Mutating a nanobody against the ATP-cone domain of NrdR

The target was the ATP-cone domain of the transcriptional repressor NrdR from Gloeobacter violaceus.

Target sequence: TVVIKRNGRREAFDRSKVLRGVMIACEKTDVPAELIEQLVDDLQAELQQRSSREVTSAEIGEMVLALLKPLNEVAYVRFASVYRKFKGVAD

Starting nanobody, numbered sequentially rather than by an antibody scheme: EVQLVESGGGLVQPGGSLRLSCAASGFVFEYYDMGWFRQAPGQEREFVALIRALRDIADYSDSAKGRFTISRDNAKNTVYLQMNSLKPEDTGVYFCAAQKVRRTGFSPDEFAYWGQGTQVTVSS

A model of the two together, with the target as the first chain:
Amino acid sequence: TVVIKRNGRREAFDRSKVLRGVMIACEKTDVPAELIEQLVDDLQAELQQRSSREVTSAEIGEMVLALLKPLNEVAYVRFASVYRKFKGVAD
Amino acid sequence: EVQLVESGGGLVQPGGSLRLSCAASGFVFEYYDMGWFRQAPGQEREFVALIRALRDIADYSDSAKGRFTISRDNAKNTVYLQMNSLKPEDTGVYFCAAQKVRRTGFSPDEFAYWGQGTQVTVSS
Repeated sequence: TVVIKRNGRREAFDRSKVLRGVMIACEKTDVPAELIEQLVDDLQAELQQRSSREVTSAEIGEMVLALLKPLNEVAYVRFASVYRKFKGVAD
Repeated sequence: EVQLVESGGGLVQPGGSLRLSCAASGFVFEYYDMGWFRQAPGQEREFVALIRALRDIADYSDSAKGRFTISRDNAKNTVYLQMNSLKPEDTGVYFCAAQKVRRTGFSPDEFAYWGQGTQVTVSS
């Protein structure tokens, strides 16, 4: 799966990068590490089922947010804050 | 102290429907997969259905597939089992159970918490 960055650059999907981002959002929360791992696995599985082998970094961010929202509101807000700051800088 | 309290069991005719509820307390409900097992007299507990914590994904035994629907309401810490088209072989005690995520087995040994059970009887 190829990730299309905001600047148009293309790179391979990096599970470890997504995992680290979710772990940071969940710092000092009670979200179990096993659940964080499952979240990233589910995201990767969904990407692999898509007919398109391309996904934007924005789409990945939204997929993570959708998975975090029912789990932990603090982690959701923290991830959304980082994601939107990163998005805003690129604009 | 973890508690899982089932309700909604009863006597119903073949072809009928029942809705089971399980109220959970004492743990962070959102972080657990929730399931239903059943036990007929003289038999082992058997898997019926599981609903995952992370996604709205459910797993069903062959006998439940197409007739039963598991659902959860995280705001109420409650898991449900809607049972339709009930058959006499569905008779038994139904147990609510909780499993940590990333456990993939459906045997009772994979579940950390159990309720007391509610009786379901399907009889003509």

All structures and binding outcomes described here were predicted by computer, and none was measured in an experiment.

The first mutant carried A53V in the binder's CDR2 loop, where alanine only grazed the target's L71. Its predicted affinity stayed about level with that of the starting design, so the mutation was not kept. Valine brushed the target's L35 and L71 without settling against either, and in this setting the extra nonpolar surface seemed to add little.

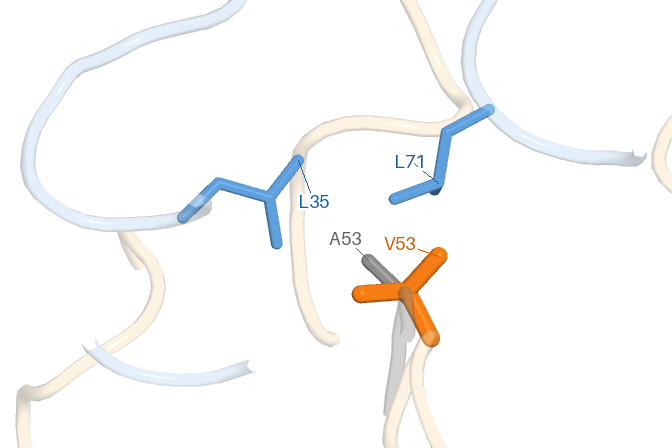
The binder's A53V mutation is shown with the old side chain in gray, the new one in orange, and target residues L35 and L71 in blue. Each close-up shows one of several predicted models, with close polar atoms joined by dashes; the description keeps to bonds found in a majority of the models.

Y31F removed the hydroxyl from a CDR1 tyrosine that hydrogen-bonded to the target's D30 and N72 and lay against its D30, V31, P32 and L35. The prediction was that, if tested, this mutant should come out far behind the starting design. No reliable binding pose emerged. Phenylalanine keeps the ring but cannot make the hydroxyl's hydrogen bonds, which this particular design may have depended on.

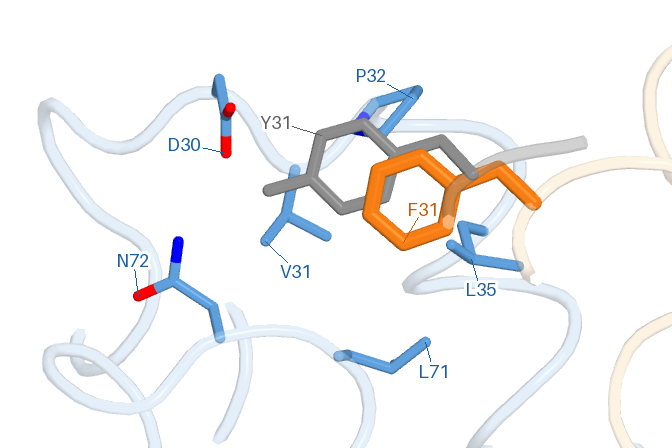
Y31F is shown with target residues D30, V31, P32, L35, L71 and N72.

L54F enlarged a CDR2 leucine that nestled among the target's helical residues L35, Q38, L39, D42, L67 and L71. Computationally, the mutant bound far less favorably than the starting design, and it could not be placed on the target with confidence. A patch built around four leucines suits an aliphatic partner, and a broad, rigid ring was probably a poor fit.

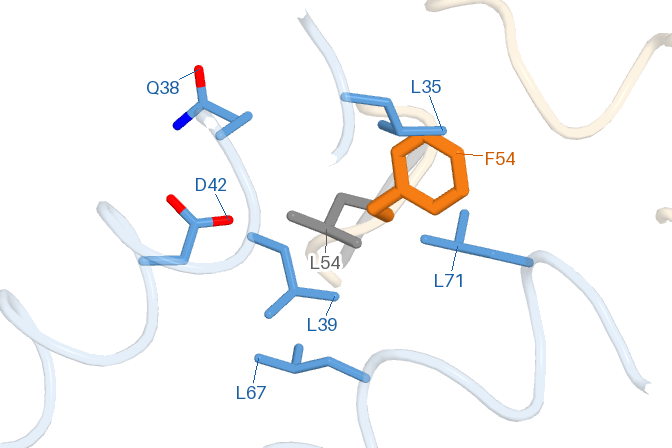
L54F is laid onto the earlier design's pose, among target residues L35, Q38, L39, D42, L67 and L71.

R102H changed a CDR3 arginine that ran along the target's E34, E37 and Q38 and formed a salt bridge with its D41. As a result, much of the predicted affinity was lost, and the bound arrangement became uncertain. Histidine is shorter and mostly uncharged at neutral pH, so it probably could not complement this acidic stretch of helix.

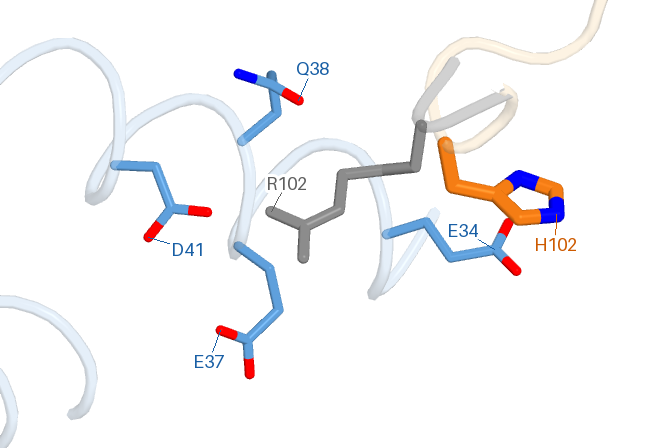
R102H is overlaid on the earlier design's pose, beside target residues E34, E37, Q38 and D41.

V101I added one carbon to the neighboring CDR3 valine, which rested on the target's E34 and L35. The binder bearing it was predicted to stick far worse than the starting design. There was no dependable pose to explain so large an effect, although space against the helix may have been tight.

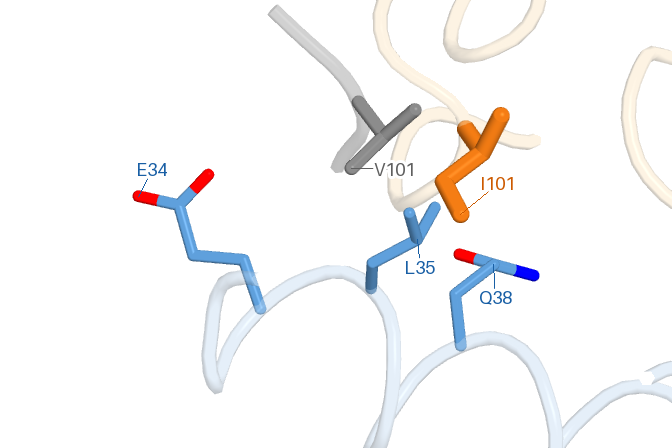
V101I is shown with target residues E34, L35 and Q38.

R102L put leucine in place of the binder arginine that paired with the target's D41 and lay along its E34, E37 and Q38. Predicted affinity sank far below that of the starting design, again without a trustworthy pose. Together with the histidine mutant, this suggested that the position needed arginine's charge, its reach, or both.

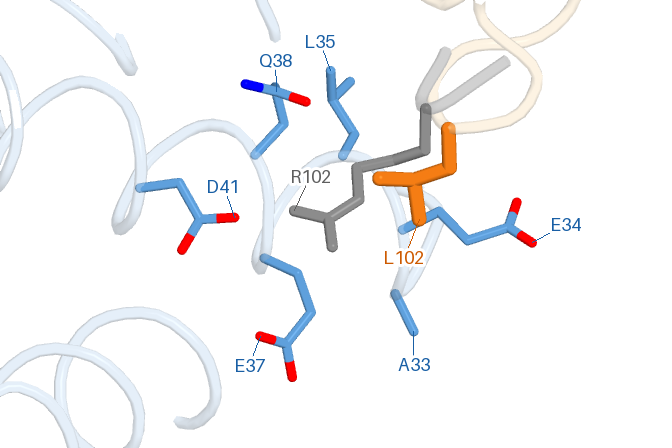
R102L is laid onto the earlier design's pose, near target residues including E34, E37, Q38 and D41.

E30K reversed the charge of a CDR1 glutamate that made only glancing contact with the target's P70 and L71. In a test, this mutant would be expected to come out ahead of the starting design, and it became the best design so far. The lysine hydrogen-bonded to the backbone of the target's L71, while the binder's V101 shifted from the target's E34 to its Q38. Lysine can donate a hydrogen bond to a backbone carbonyl and glutamate cannot, which plausibly explained the gain.

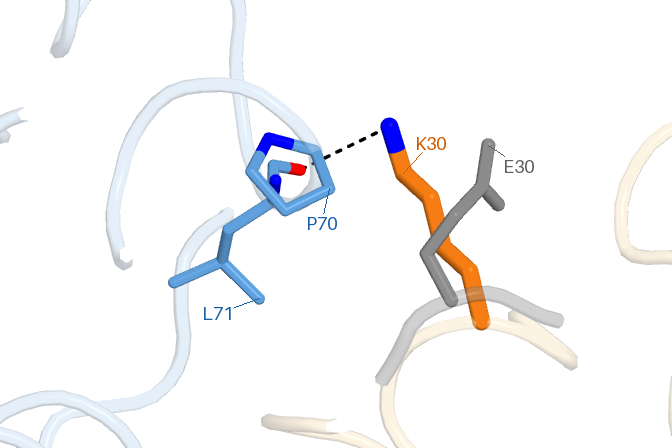
E30K is shown with target residues P70 and L71.

With E30K carried forward, Y31N shortened the binder's tyrosine, which still hydrogen-bonded to the target's D30 and N72 and now leaned on its L71 as well as D30, V31, P32 and L35. In the calculation, the mutant bound much less favorably than the best design so far. Its placement was unresolved. Asparagine can form hydrogen bonds, but it probably lacked the length and flat surface needed to cover this part of the target.

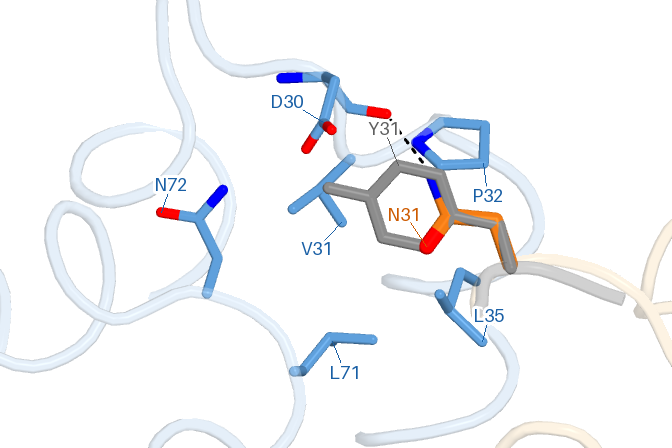
Y31N is shown with target residues D30, V31, P32, L35, L71 and N72.

I57R replaced a CDR2 isoleucine that had no consistent contact with the target. Predicted affinity was gained, and the mutation joined E30K in the best design so far. The arginine found no steady partner in this model either. Elsewhere, the binder's V101 moved back from the target's Q38 to its E34, and the binder's R55 stopped resting on the target's D42. These shifts did not clearly explain the gain, though added positive charge may have suited the acidic target surface.

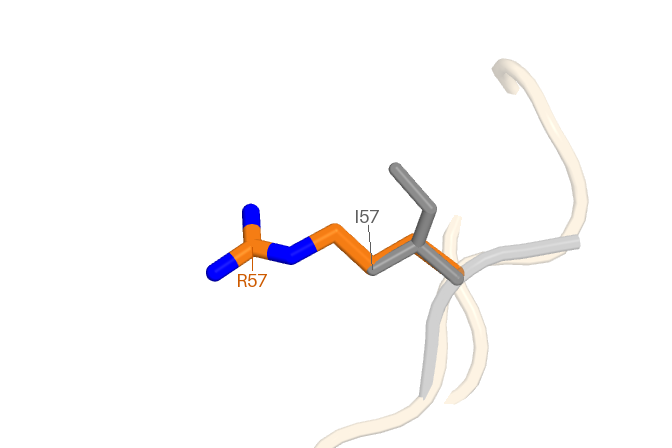
I57R is shown with no target residue close enough to be drawn.

Q99R changed a CDR3 glutamine that likewise made no lasting contact with the target. The binder bearing it was predicted to stick better than the best design so far, so it too was carried forward. R99 itself had no regular partner, but the binder's R102 gained a backbone hydrogen bond to the target's Q38, and the binder's R103 formed a salt bridge with the target's E34. The benefit may have been indirect, arising from the loop's shape or its overall charge.

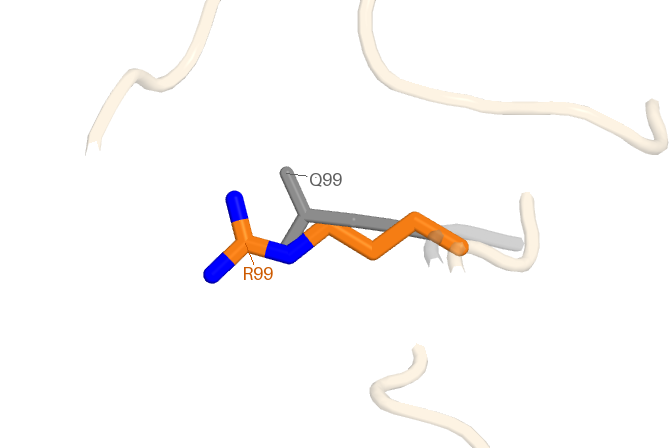
Q99R is shown with no target residue near enough to appear.

Y31R put arginine in place of the binder tyrosine that hydrogen-bonded to the target's D30 and N72 and covered its D30, V31, P32 and L35. Computed affinity fell far below that of the best design so far, and no convincing pose was found. Although the target's D30 offered an opposite charge, its valine, proline and leucine probably favored an aromatic ring. Positive charge evidently did not help everywhere.

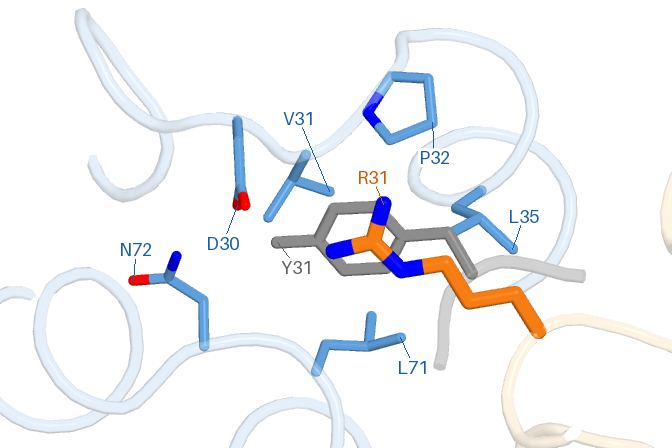
Y31R is shown with target residues D30, V31, P32, L35, L71 and N72.

L54T introduced a small polar residue where the binder's leucine then touched the target's L35, Q38, L39 and L71. If tested, the mutant would be expected to finish far behind the best design so far. Threonine hydrogen-bonded to the target's D42 but gave up the leucine's packing. The binder's R55 regained contact with that same aspartate, and its R102 lost the backbone hydrogen bond to the target's Q38. One polar bond apparently could not replace a well-filled hydrophobic patch.

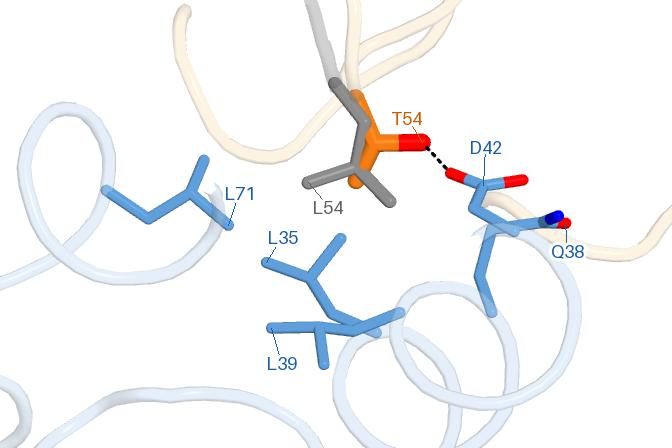
L54T is shown with target residues L35, Q38, L39, D42 and L71.

R55F replaced a CDR2 arginine that formed a salt bridge with the target's E46 and lay against its L67. Computationally, this binder bound less favorably than the best design so far. Phenylalanine pressed against the target's D42 and L67, but the salt bridge was gone. Arginine probably suited the spot because it offers both a nonpolar stem for the leucine and a charged tip for the glutamate.

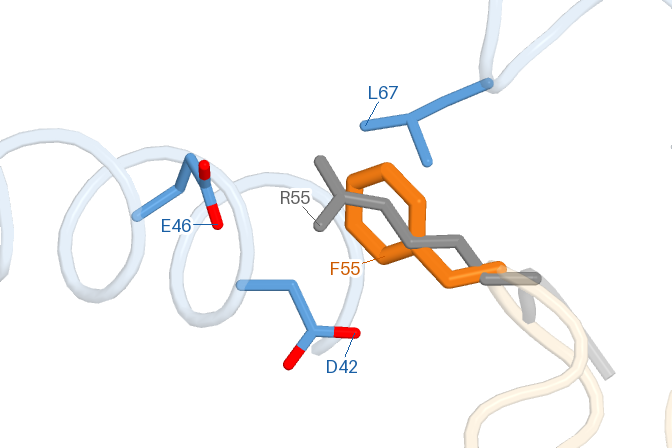
R55F is shown with target residues D42, E46 and L67.

A53F placed a large ring where the binder's alanine lightly brushed the target's L35 and L71. The result was a large loss of predicted affinity relative to the best design so far. The mutant had no well-defined pose, and the likeliest explanation was that the ring overfilled the small space beside those leucines.

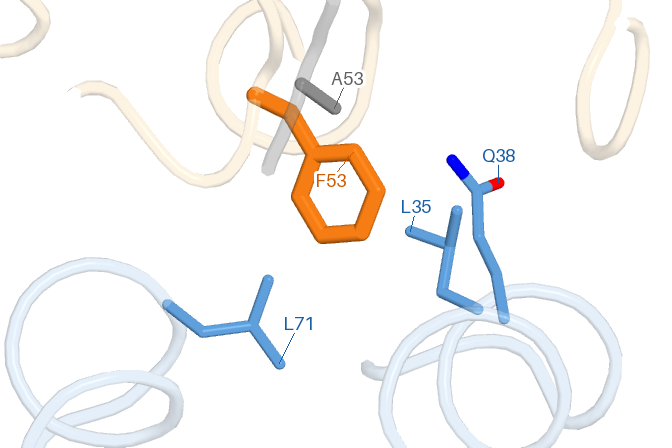
A53F is shown with target residues L35, Q38 and L71.

V28D put an acidic side chain in place of a CDR1 valine that just reached the target's D30. The binder bearing it was predicted to hold the target less well than the best design so far. The new aspartate sat close to the target's D30, so repulsion between the two negative charges was the probable cause.

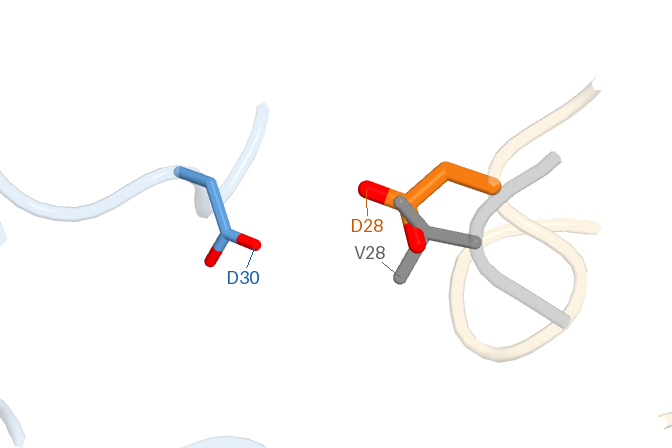
V28D is shown with target residue D30.

A53V was then made in the design carrying E30K, I57R and Q99R, where the alanine skimmed the target's L35 and L71. Predicted affinity rose above that of the best design so far, and the mutation was kept. Valine now sat against the target's L35, and the binder's L54 regained contact with the target's L67, although the salt bridge from the binder's R103 to the target's E34 was lost. Valine seemed to fill a gap too small for phenylalanine. Since it had made little difference in the starting design, its value apparently depended on the other mutations.

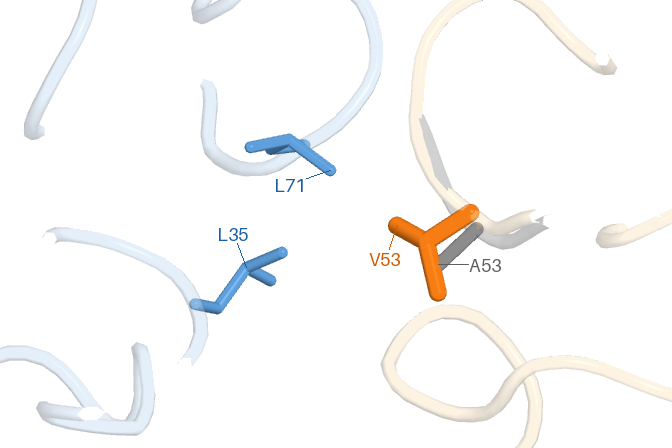
A53V is shown with target residues L35 and L71.

Y31F was made in this updated design, whose tyrosine still hydrogen-bonded to the target's D30 and N72 and lay over its D30, V31, P32 and L35. The prediction was that the mutant should test about level with the best design so far, and tyrosine was retained. Phenylalanine lost both hydrogen bonds but kept the ring's packing and also touched the target's L71. The same mutation had been very costly in the starting design, so support elsewhere in the interface had probably made the hydroxyl dispensable.

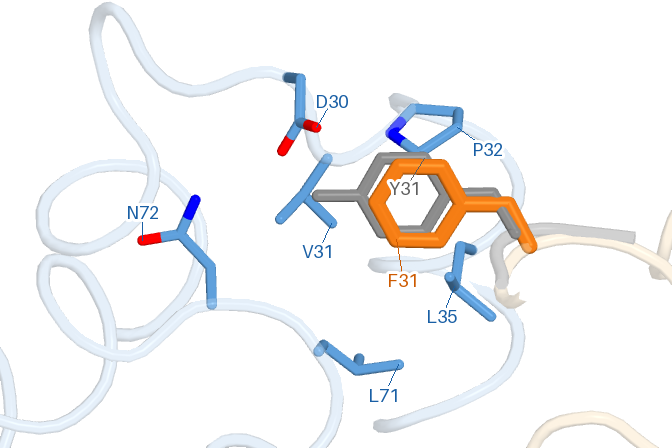
Y31F is shown among target residues D30, V31, P32, L35, L71 and N72.

The best design overall carried E30K, A53V, I57R and Q99R. It was predicted to bind far better than the starting design, and its interface was modelled with confidence. In that model, the binder's R57 formed a salt bridge with the target's D42, a contact not seen when the mutation was introduced. The binder's R102 paired with both E34 and D41 of the target, though it also lay near the target's positively charged R15.

Final sequence: EVQLVESGGGLVQPGGSLRLSCAASGFVFKYYDMGWFRQAPGQEREFVALIRVLRDRADYSDSAKGRFTISRDNAKNTVYLQMNSLKPEDTGVYFCAARKVRRTGFSPDEFAYWGQGTQVTVSS

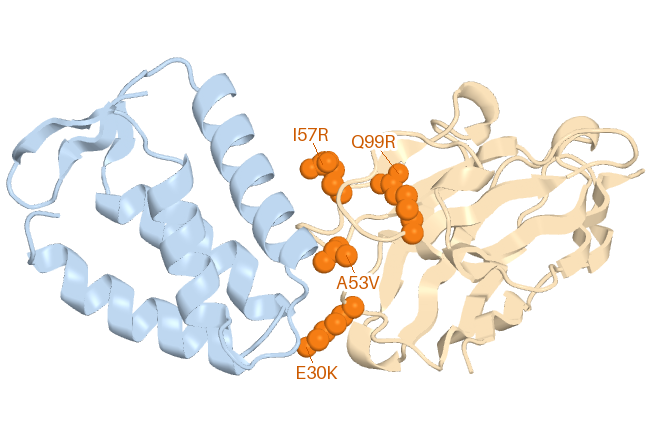
The whole final complex is shown with the target in pale blue, the binder in pale orange, and the side chains that differ from the start as orange spheres.

Against this target, the predictions favored a closely fitted nonpolar center. On the binder, that meant an aromatic ring at position 31 over the target's D30, V31, P32 and L35, with tyrosine the safer choice and phenylalanine tolerated in the best design. It also meant leucine at 54 in the target's leucine patch, and valines at 53 and 101 against the target's L35.

Around that center, they favored positive side chains on the binder: R102 for the target's E34 and D41, R55 for its E46, R57 for its D42, and K30 for the backbone of its L71, with R99 apparently helping indirectly. They disfavored phenylalanine at binder positions 53 and 54, isoleucine at 101, threonine at 54, loss of the ring at 31, loss of arginine at 55 or 102, and a negative charge at 28, next to the target's D30.